# Mutating an antibody Fv against an SCP2 domain-containing protein

The target is an SCP2 domain-containing protein from Gammaproteobacteria.

Target sequence: MSEAFIAKVPERIWAGGRPARARQWEAEFNVASWVRVTGARGRVELRVCCLDERGEQAVVVDCAEVQGEGSALLSGVVKLRLSDSVEQIQVTLGLSDPSMRYVVEELYMQRRGMALDPQDKLISNY

Starting Fv, with the heavy chain (HC) and light chain (LC) each numbered sequentially: VH: QITLKESGPTLVKPTQTLTLTCTFSGFSSSYVDRNASWIRQPPGKALEWLASIPSPNLNDYNPSLKSRLTVTKDTSKNQVVLTMTNMDPVDTATYYCARDKSSGFSYWGQGTLVTVSS VL: DIQMTQSPSSLSTSVGDRVTITCRASQDLYPSLAWYQQKPGKAPKLLIYDADRLQSGVASRFSGSGSGTDFTFTISSLQPEDVATYFCQQDGIRPTTFGQGTKLEIK

Predicted structure:
């Protein structure tokens, strides 16, 4: 499975919300992406990666099989353990065949329990 | 205190391969294997992103230069290495390594001027 | 690639004046936009990230705003040490790209 970097999640999406005096806490996010794939059939995996002082922790959001040319909607709820040491949260794709080509047409990431924000749409590509 | 420092040749002949090393200090080796970037600035021109290591097992390259670039790392030495093949006089620039903490490049090396000339 | 166009290309003004510099993106961005200060012979210094958030240790006279395609950087009261080139960076759409810079001078 090859991996492709898609986006860095802006701090406004994940920063804050620390319970009083907590060193670590959990947050949940709705994550969704439209991905158009060409070049080969295979499996596409939407992933969220949290980078902190302990290293990288990756969570699979969703996966789909694509039949060579087509679009897939990948969506799910992810739970991340956050701390003051988090440097970045990233979105990546796993691709089962390195010859697969892709376009991320839309990417959406919203922290659950927060008001909806138009800026929760991180990618809109035509 | 996090610091970055570029090292390597300052003069390269056309067609030669440039190898630059960025040495990180002031944080753990697990941080060196990610969030590192190479950026260049030709004299009097805008910055141009070259390559990054966004995560431990992922490299990312500027598509316009991808065939010429390789980024590797040596976590035991806290180093990230850029290799750029087939250098040309238009590649004359100051080369920076930088680290992206959450958004934007918040840590930069001092930069090294690389001149490509016969 | 996303083109970042800055205005003005240069600006000469007086200490204490309000300074405004703009960046326009060639398509809509989702505010992963940064502003940098660069003095001659030095590496860039990050001032503003995510369009409007002030980097730690940066003076409060610096600010940013904007969304979509139009982004603004402001110095509320110009100081002598603010003589530098300022430029934006978008990091929302791969590859990350930079504006050409605005040279700020004091009259």
């Amino acid at each position: 499975m090859s991996e492709a970097f898609i986006a860095k999640v802006p701090e406004r999406i994940w920063a804050g919300g620390r319970p009083a005096r907590a060193r670590q806490w959990e947050a949940e996010f709705n994550v969704a992406s439209w991905v158009r794939v060409t070049g080969a059939r295979g499996r596409v995996e939407l992933r969220v990666c949290c980078l902190d002082e302990r290293g990288e922790q990756a969570v699979v959001v969703d996966c789909a099989e694509v039949q060579g040319e087509g679009s897939a909607l990948l969506s799910g709820v992810v739970k991340l353990r956050l701390s003051d040491s988090v440097e970045q949260i990233q979105v990546t794709l796993g691709l089962s065949d390195p010859s697969m080509r892709y376009v991320v047409e839309e990417l959406y990431m919203q922290r659950r329990g927060m008001a909806l924000d138009p800026q929760d749409k991180l990618i809109s590509n035509y | 205190q996090i610091t970055l420092k570029e090292s390597g040749p300052t003069l390269v002949k056309p067609t030669q391969t440039l190898t630059l090393t960025c040495t990180f200090s002031g944080f753990s080796s697990s941080y060196v294997d990610r969030n590192a970037s190479w950026i260049r600035q030709p004299p009097g021109k805008a910055l141009e992103w070259l390559a990054s290591i966004p995560s431990p097992n992922l490299n990312d390259y500027n598509p316009s230069l991808k065939s010429r670039l390789t980024v590797t790392k040596d976590t035991s030495k806290n180093q990230v290495v850029l290799t750029m093949t087939n250098m040309d006089p238009v590649d004359t620039a100051t080369y920076y390594c930088a680290r992206d903490k959450s958004s934007g490049f918040s840590y930069w090396g001092q930069g090294t001027l690389v001149t490509v000339s016969s | 690639d996303i083109q970042m166009t800055q205005s003005p290309s240069s600006l000469s003004t007086s200490v204490g004046d309000r300074v405004t510099i703009t960046c326009r993106a060639s398509q809509d961005l989702y505010p992963s936009l940064a502003w940098y200060q660069q003095k001659p012979g030095k590496a860039p210094k990050l001032l503003i990230y995510d369009a409007d958030r002030l980097q730690s240790g940066v003076a409060s006279r610096f600010s940013g705003s904007g969304s979509g395609t139009d982004f603004t950087f402001t110095i509320s009261s110009l100081q002598p040490e603010d003589v530098a080139t300022y430029f934006c960076q978008q990091d929302g759409i791969r590859p990350t790209t930079f504006g050409q810079g605005t040279k700020l001078e004091i009259k």

None of these binders has been made or tested, so all structures and outcomes are computed predictions.

## CDR-H2 and the light-chain loops

Trial 1. With the starting design as the reference, what does HC P54I in CDR-H2 do?

Result: It ranks higher and becomes the new reference. Like the proline, HC Ile54 rests against target Phe5 and hydrogen-bonds through its backbone to target Gln90. Its partners are unchanged, so the gain may come from a branched hydrocarbon fitting the aromatic ring better. Packing also shifts elsewhere, with HC Asn35 now reaching target Gln88.

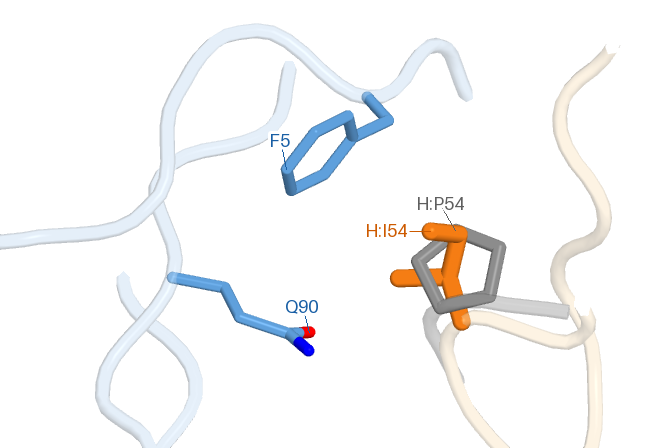
HC P54I beside target Phe5 and Gln90, with the old side chain in gray, the new one in orange and target residues in blue. Here and below, any dashes link polar atoms that lie close in one sampled model; a bond that most other predictions lack is treated as absent in the text.

Trial 2. How does LC G92F in CDR-L3 fare?

Result: The mutation is predicted to diminish binding and is dropped. LC Gly92 only grazes target Leu122 and Ile123, whereas phenylalanine lies against both and against target Ala7. The added contact does not explain the decline, though the loop may accommodate a large ring poorly.

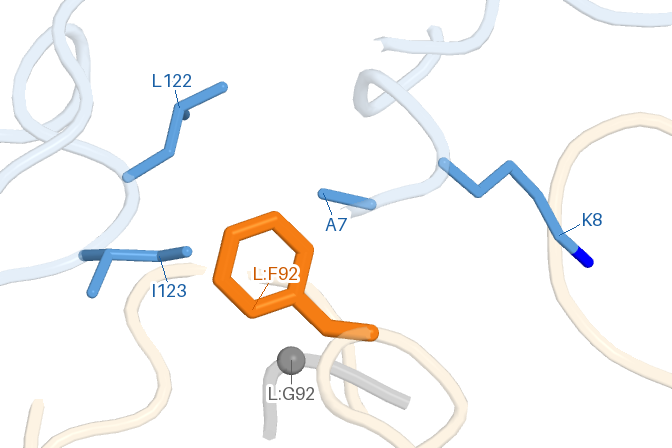
LC G92F with target Ala7, Lys8, Leu122 and Ile123.

Trial 3. What happens with HC I54M in CDR-H2?

Result: The design ranks far lower, so isoleucine stays. HC Ile54 contacts target Phe5 and Gln90, but the methionine variant cannot be placed reliably on the target, leaving no new contacts to compare. One possibility is that this site needs a compact, less flexible side chain.

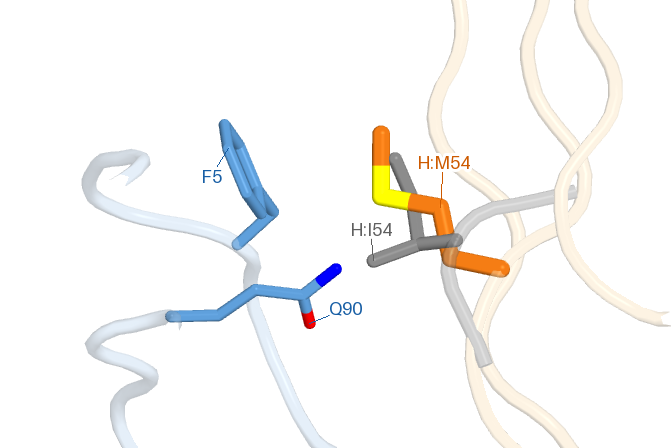
HC I54M with target Phe5 and Gln90.

Trial 4. What is the effect of LC Y30L in CDR-L1?

Result: The ranking is about the same, and the reference keeps tyrosine. LC Tyr30 touches target Gln119, Lys121 and Leu122 and hydrogen-bonds to the Gln119 backbone. Leucine gives up target Gln119 for Ile123 and keeps the others. Several polar links to target Glu11 also vanish, with little apparent net cost.

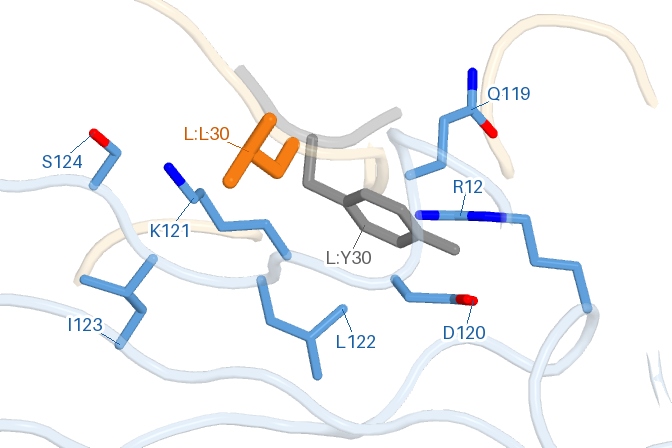
LC Y30L with target Arg12 and the stretch from Gln119 to Ser124.

Trial 5. What do HC S55R and HC L58G do together in CDR-H2?

Result: The pair ranks lower, and neither is kept. HC Ser55 touches target Leu51. Arginine retains that contact, reaches target Cys49 and forms salt bridges with target Glu3 and Glu56. Meanwhile, glycine loses the packing of HC Leu58 against target Glu3 and Phe5. That loss may outweigh the new salt bridges, but the two effects cannot be separated.

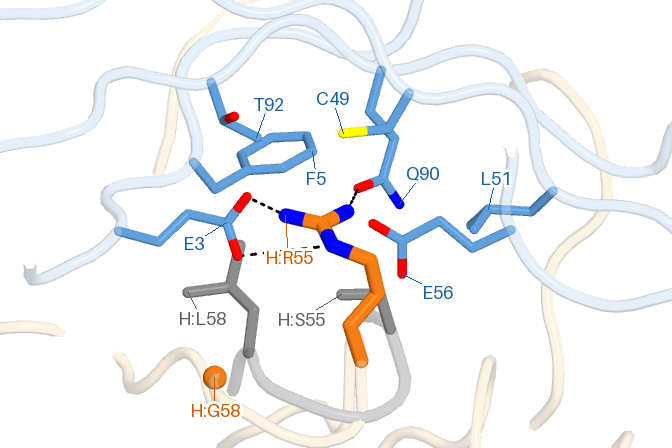
HC S55R and HC L58G with target Glu3, Phe5, Cys49, Leu51 and Glu56.

Trial 6. What follows when LC D50N removes a charge from CDR-L2?

Result: Predicted binding diminishes, and the aspartate is retained. LC Asp50 sits near the like charge of target Glu11, but it also meets target Pro10 and makes hydrogen bonds with the Glu11 backbone and target Arg12. Asparagine merely brushes Glu11, and LC Tyr49 loses its hydrogen bond to that residue. The network seems to be worth more than any relief from repulsion.

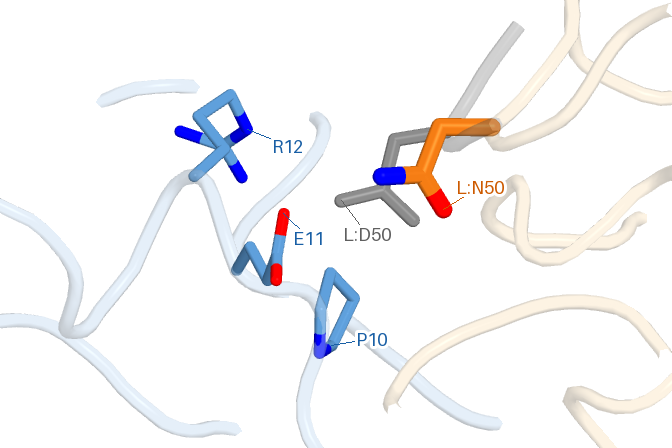
LC D50N with target Pro10, Glu11 and Arg12.

Trial 7. How does the design respond to HC L58R in CDR-H2?

Result: It ranks far lower, leaving the reference unchanged. HC Leu58 lies against target Glu3 and Phe5, while the arginine variant yields no trustworthy binding geometry. Arginine could in principle pair with the glutamate, but a long, charged side chain may be a poor substitute beside the phenyl ring.

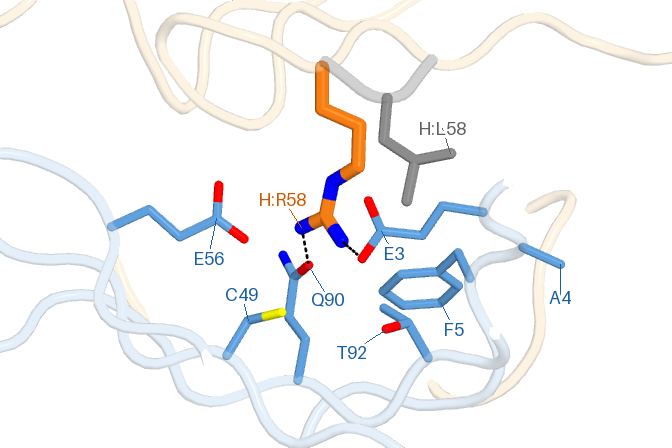
HC L58R with nearby target residues, including Glu3, Ala4 and Phe5.

## CDR-H1 and CDR-H2 along the target's strands

Trial 8. What does HC N35R in CDR-H1 change?

Result: It is predicted to boost binding and joins the reference. HC Asn35 hydrogen-bonds to target Glu87 and touches target Gln88, whereas arginine forms a salt bridge with Glu87. Its longer reach or its charge may compensate for the hydrogen bonds lost between HC Arg34 and target Asp52 and between HC Asp100 and target Gln88.

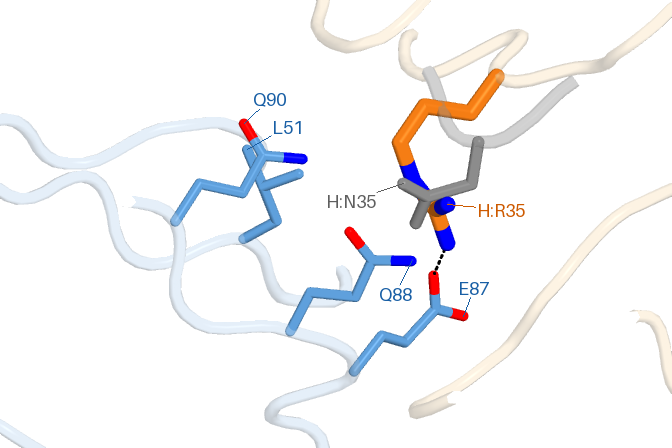
HC N35R with target Leu51, Glu87, Gln88 and Gln90.

Trial 9. Where does HC V32L in CDR-H1 rank?

Result: It is roughly level with the reference and is not adopted. HC Val32 has only a glancing contact with target Arg54, while leucine settles against target Asp52 and Glu87. A nonpolar side chain probably gains little from these acidic neighbours alone.

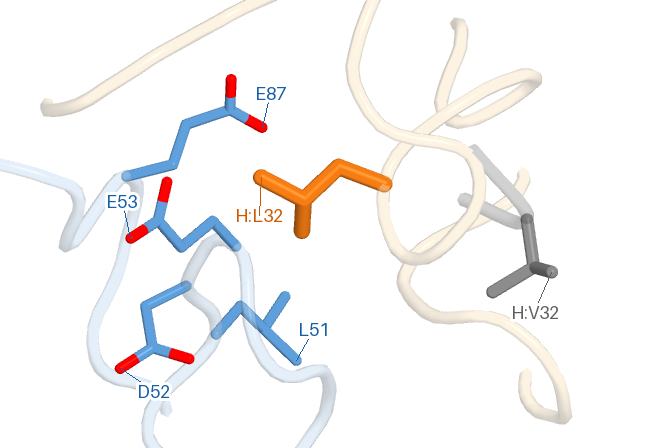
HC V32L with target Leu51, Asp52, Glu53 and Glu87, the old binder laid onto the new pose.

Trial 10. What comes of combining HC I54H and HC P56H in CDR-H2?

Result: The combination is predicted to diminish binding sharply and is discarded. HC His54 still touches target Phe5 but lacks isoleucine's backbone hydrogen bond to target Gln90. HC His56 makes no lasting contact where proline met target Glu56, and HC Leu58 slips off target Phe5. The loop may have changed shape, though neither mutation can be blamed alone.

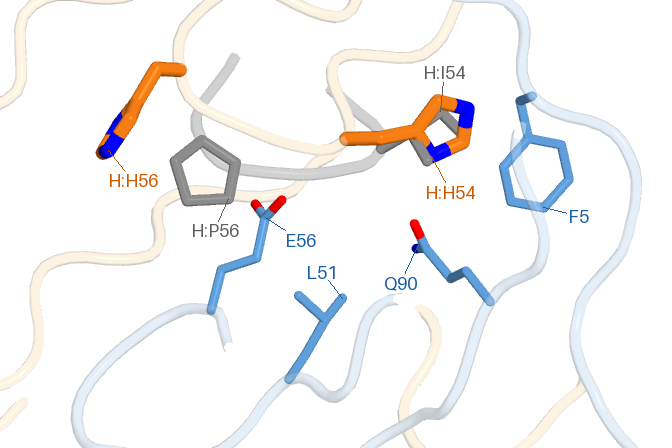
HC I54H and HC P56H with target Phe5, Leu51, Glu56 and Gln90.

Trial 11. What happens when HC R35L removes a charge from CDR-H1?

Result: The design ranks higher, and leucine replaces arginine in the reference. The salt bridge from HC Arg35 to target Glu87 gives way to packing against target Leu51, Glu87 and Gln88. Neighbouring HC Arg34 takes over the bridge, touches Leu51 and regains its hydrogen bond to the backbone of target Asp52. HC position 35 therefore seems not to need a charge when its neighbour can supply one.

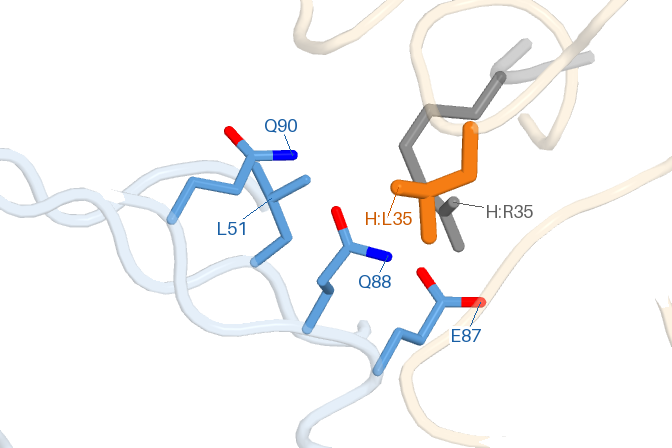
HC R35L with target Leu51, Glu87, Gln88 and Gln90.

Trial 12. How does HC L58H in CDR-H2 compare with the reference?

Result: It ranks far lower and is set aside. Histidine hydrogen-bonds to the backbone of target Glu3 and touches target Ala4, but leucine's packing against target Glu3 and Phe5 is gone. HC Asp100 also loses a hydrogen bond to target Gln88. The new polar contact appears to be a poor trade for leucine's fit.

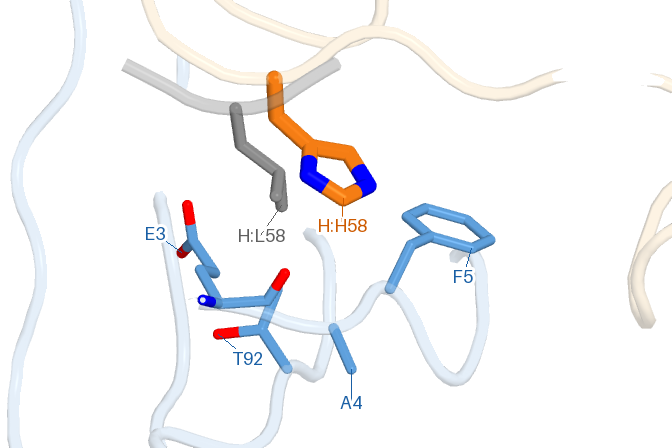
HC L58H with target Glu3, Ala4, Phe5 and Thr92.

Trial 13. What is the joint effect of HC L58F and HC D60N in CDR-H2?

Result: Predicted binding diminishes greatly, so both are dropped. HC Phe58 keeps leucine's partners, target Glu3 and Phe5, and adds target Ala4. HC residue 60 scarcely reaches Phe5 in either form. HC Ser55 loses contact with target Leu51, suggesting that the larger ring displaces the loop, although the lost charge could also matter.

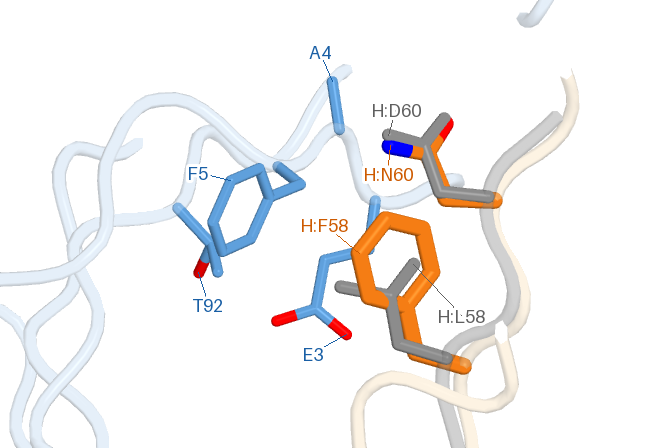
HC L58F and HC D60N with target Glu3, Ala4, Phe5 and Thr92.

## CDR-L1, the CDR3 loops and CDR-H2

Trial 14. What does LC Y30I do in CDR-L1?

Result: Predicted binding is essentially unchanged, and tyrosine stays. In the current reference, LC Tyr30 lies along target Leu122, Ile123 and Ser124, while isoleucine meets target Lys121 and Leu122. Taken with the earlier leucine variant, this suggests a tolerant position that does not require a ring.

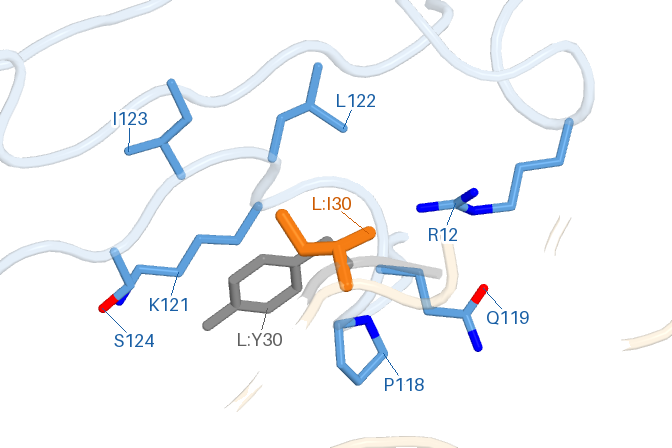
LC Y30I with nearby target residues, including Lys121, Leu122, Ile123 and Ser124.

Trial 15. How do HC D100Q in CDR-H3 and LC G92I in CDR-L3 fare together?

Result: They are predicted to boost binding, and both enter the reference. HC Gln100 gives up aspartate's salt bridge with target Lys8 but keeps the hydrogen bond to target Gln88. LC Ile92 rests on target Pro10, where glycine only skimmed target Leu122 and Ile123. Elsewhere, HC Ser102 gains a backbone hydrogen bond to Gln88, LC Tyr30 reaches Pro10, and LC Tyr49 loses its bond to target Glu11. Nonpolar packing on Pro10, which LC Phe92 did not make, may help, but neither mutation is tried alone.

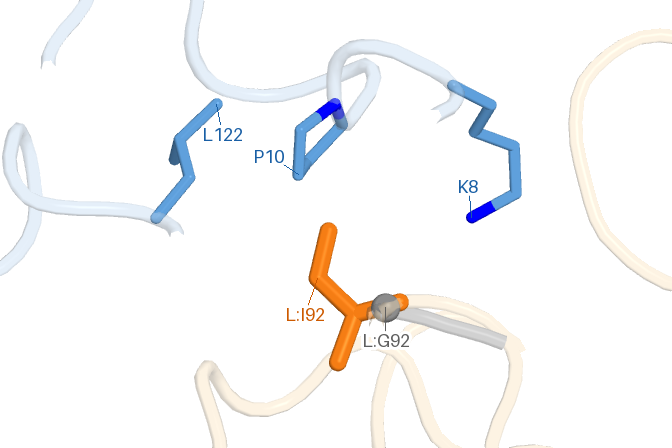
HC D100Q and LC G92I with target Lys8, Pro10 and Leu122.

Trial 16. What happens with HC L58W in CDR-H2?

Result: The variant ranks far lower, and leucine remains. Tryptophan covers target Glu3 and Phe5, as leucine does, and adds target Ala4. LC Tyr49 regains contact with target Glu11, but HC Ser55 leaves target Leu51, as it does in the HC Phe58 variant. The repeated pattern suggests that a bulky ring pushes the loop out of place.

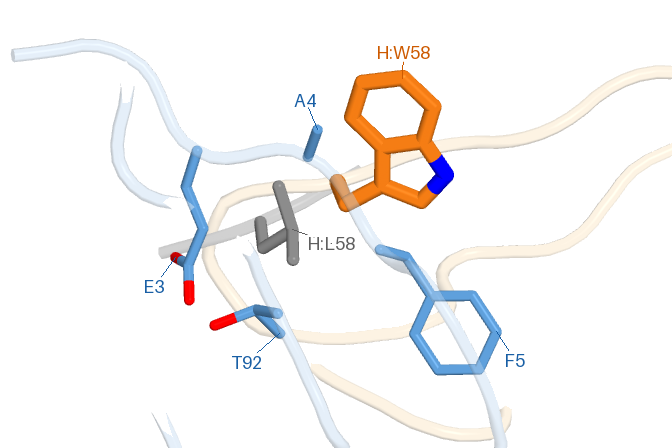
HC L58W with target Glu3, Ala4, Phe5 and Thr92.

## The whole interface

The best design is the reference from trial 15, carrying HC N35L, HC P54I, HC D100Q and LC G92I. It ranks far higher than the start, and its interface is predicted with confidence.

Final sequence: VH: QITLKESGPTLVKPTQTLTLTCTFSGFSSSYVDRLASWIRQPPGKALEWLASIISPNLNDYNPSLKSRLTVTKDTSKNQVVLTMTNMDPVDTATYYCARQKSSGFSYWGQGTLVTVSS VL: DIQMTQSPSSLSTSVGDRVTITCRASQDLYPSLAWYQQKPGKAPKLLIYDADRLQSGVASRFSGSGSGTDFTFTISSLQPEDVATYFCQQDIIRPTTFGQGTKLEIK

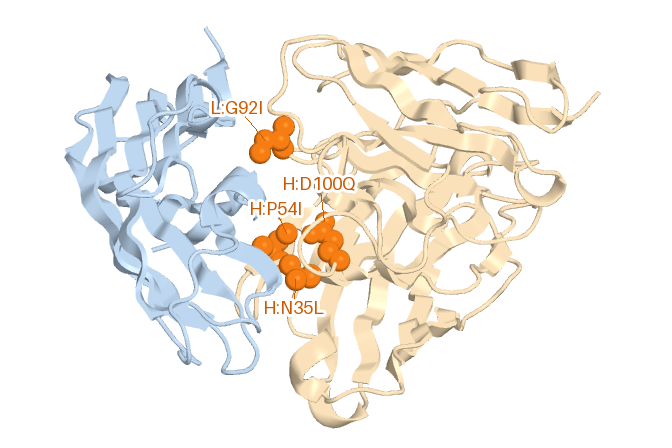
The final complex, with the target in pale blue, the binder in pale orange and side chains that differ from the start as orange spheres.

What does this target want from a binder?

Around target Phe5, the predictions favor medium-sized, branched hydrocarbons at HC Ile54 and HC Leu58. The same loop holds a backbone hydrogen bond to target Gln90 and sets HC Ser55 and HC Pro56 against target Leu51 and Glu56.

At target Glu87, they favor positive charge from HC Arg34 and HC Arg99, with nonpolar HC Leu35 packed alongside and HC Gln100 and HC Ser102 hydrogen-bonding to target Gln88. LC Ile92 on target Pro10 is favored in combination with HC Gln100. Target Glu11 and Arg12 take polar partners: LC Asp50 for hydrogen bonding, and LC Arg53 and LC Asp52 for their respective salt bridges. LC position 30 accepts tyrosine, leucine or isoleucine.

The predictions argue most consistently against replacing HC Leu58, since every variant that does so ranks lower, whether alone or paired. They also disfavor methionine at HC 54, paired histidines at HC 54 and 56, phenylalanine at LC 92 and asparagine at LC 50. On this surface, extra contacts or salt bridges seem to help only when the existing fit of the loops is preserved.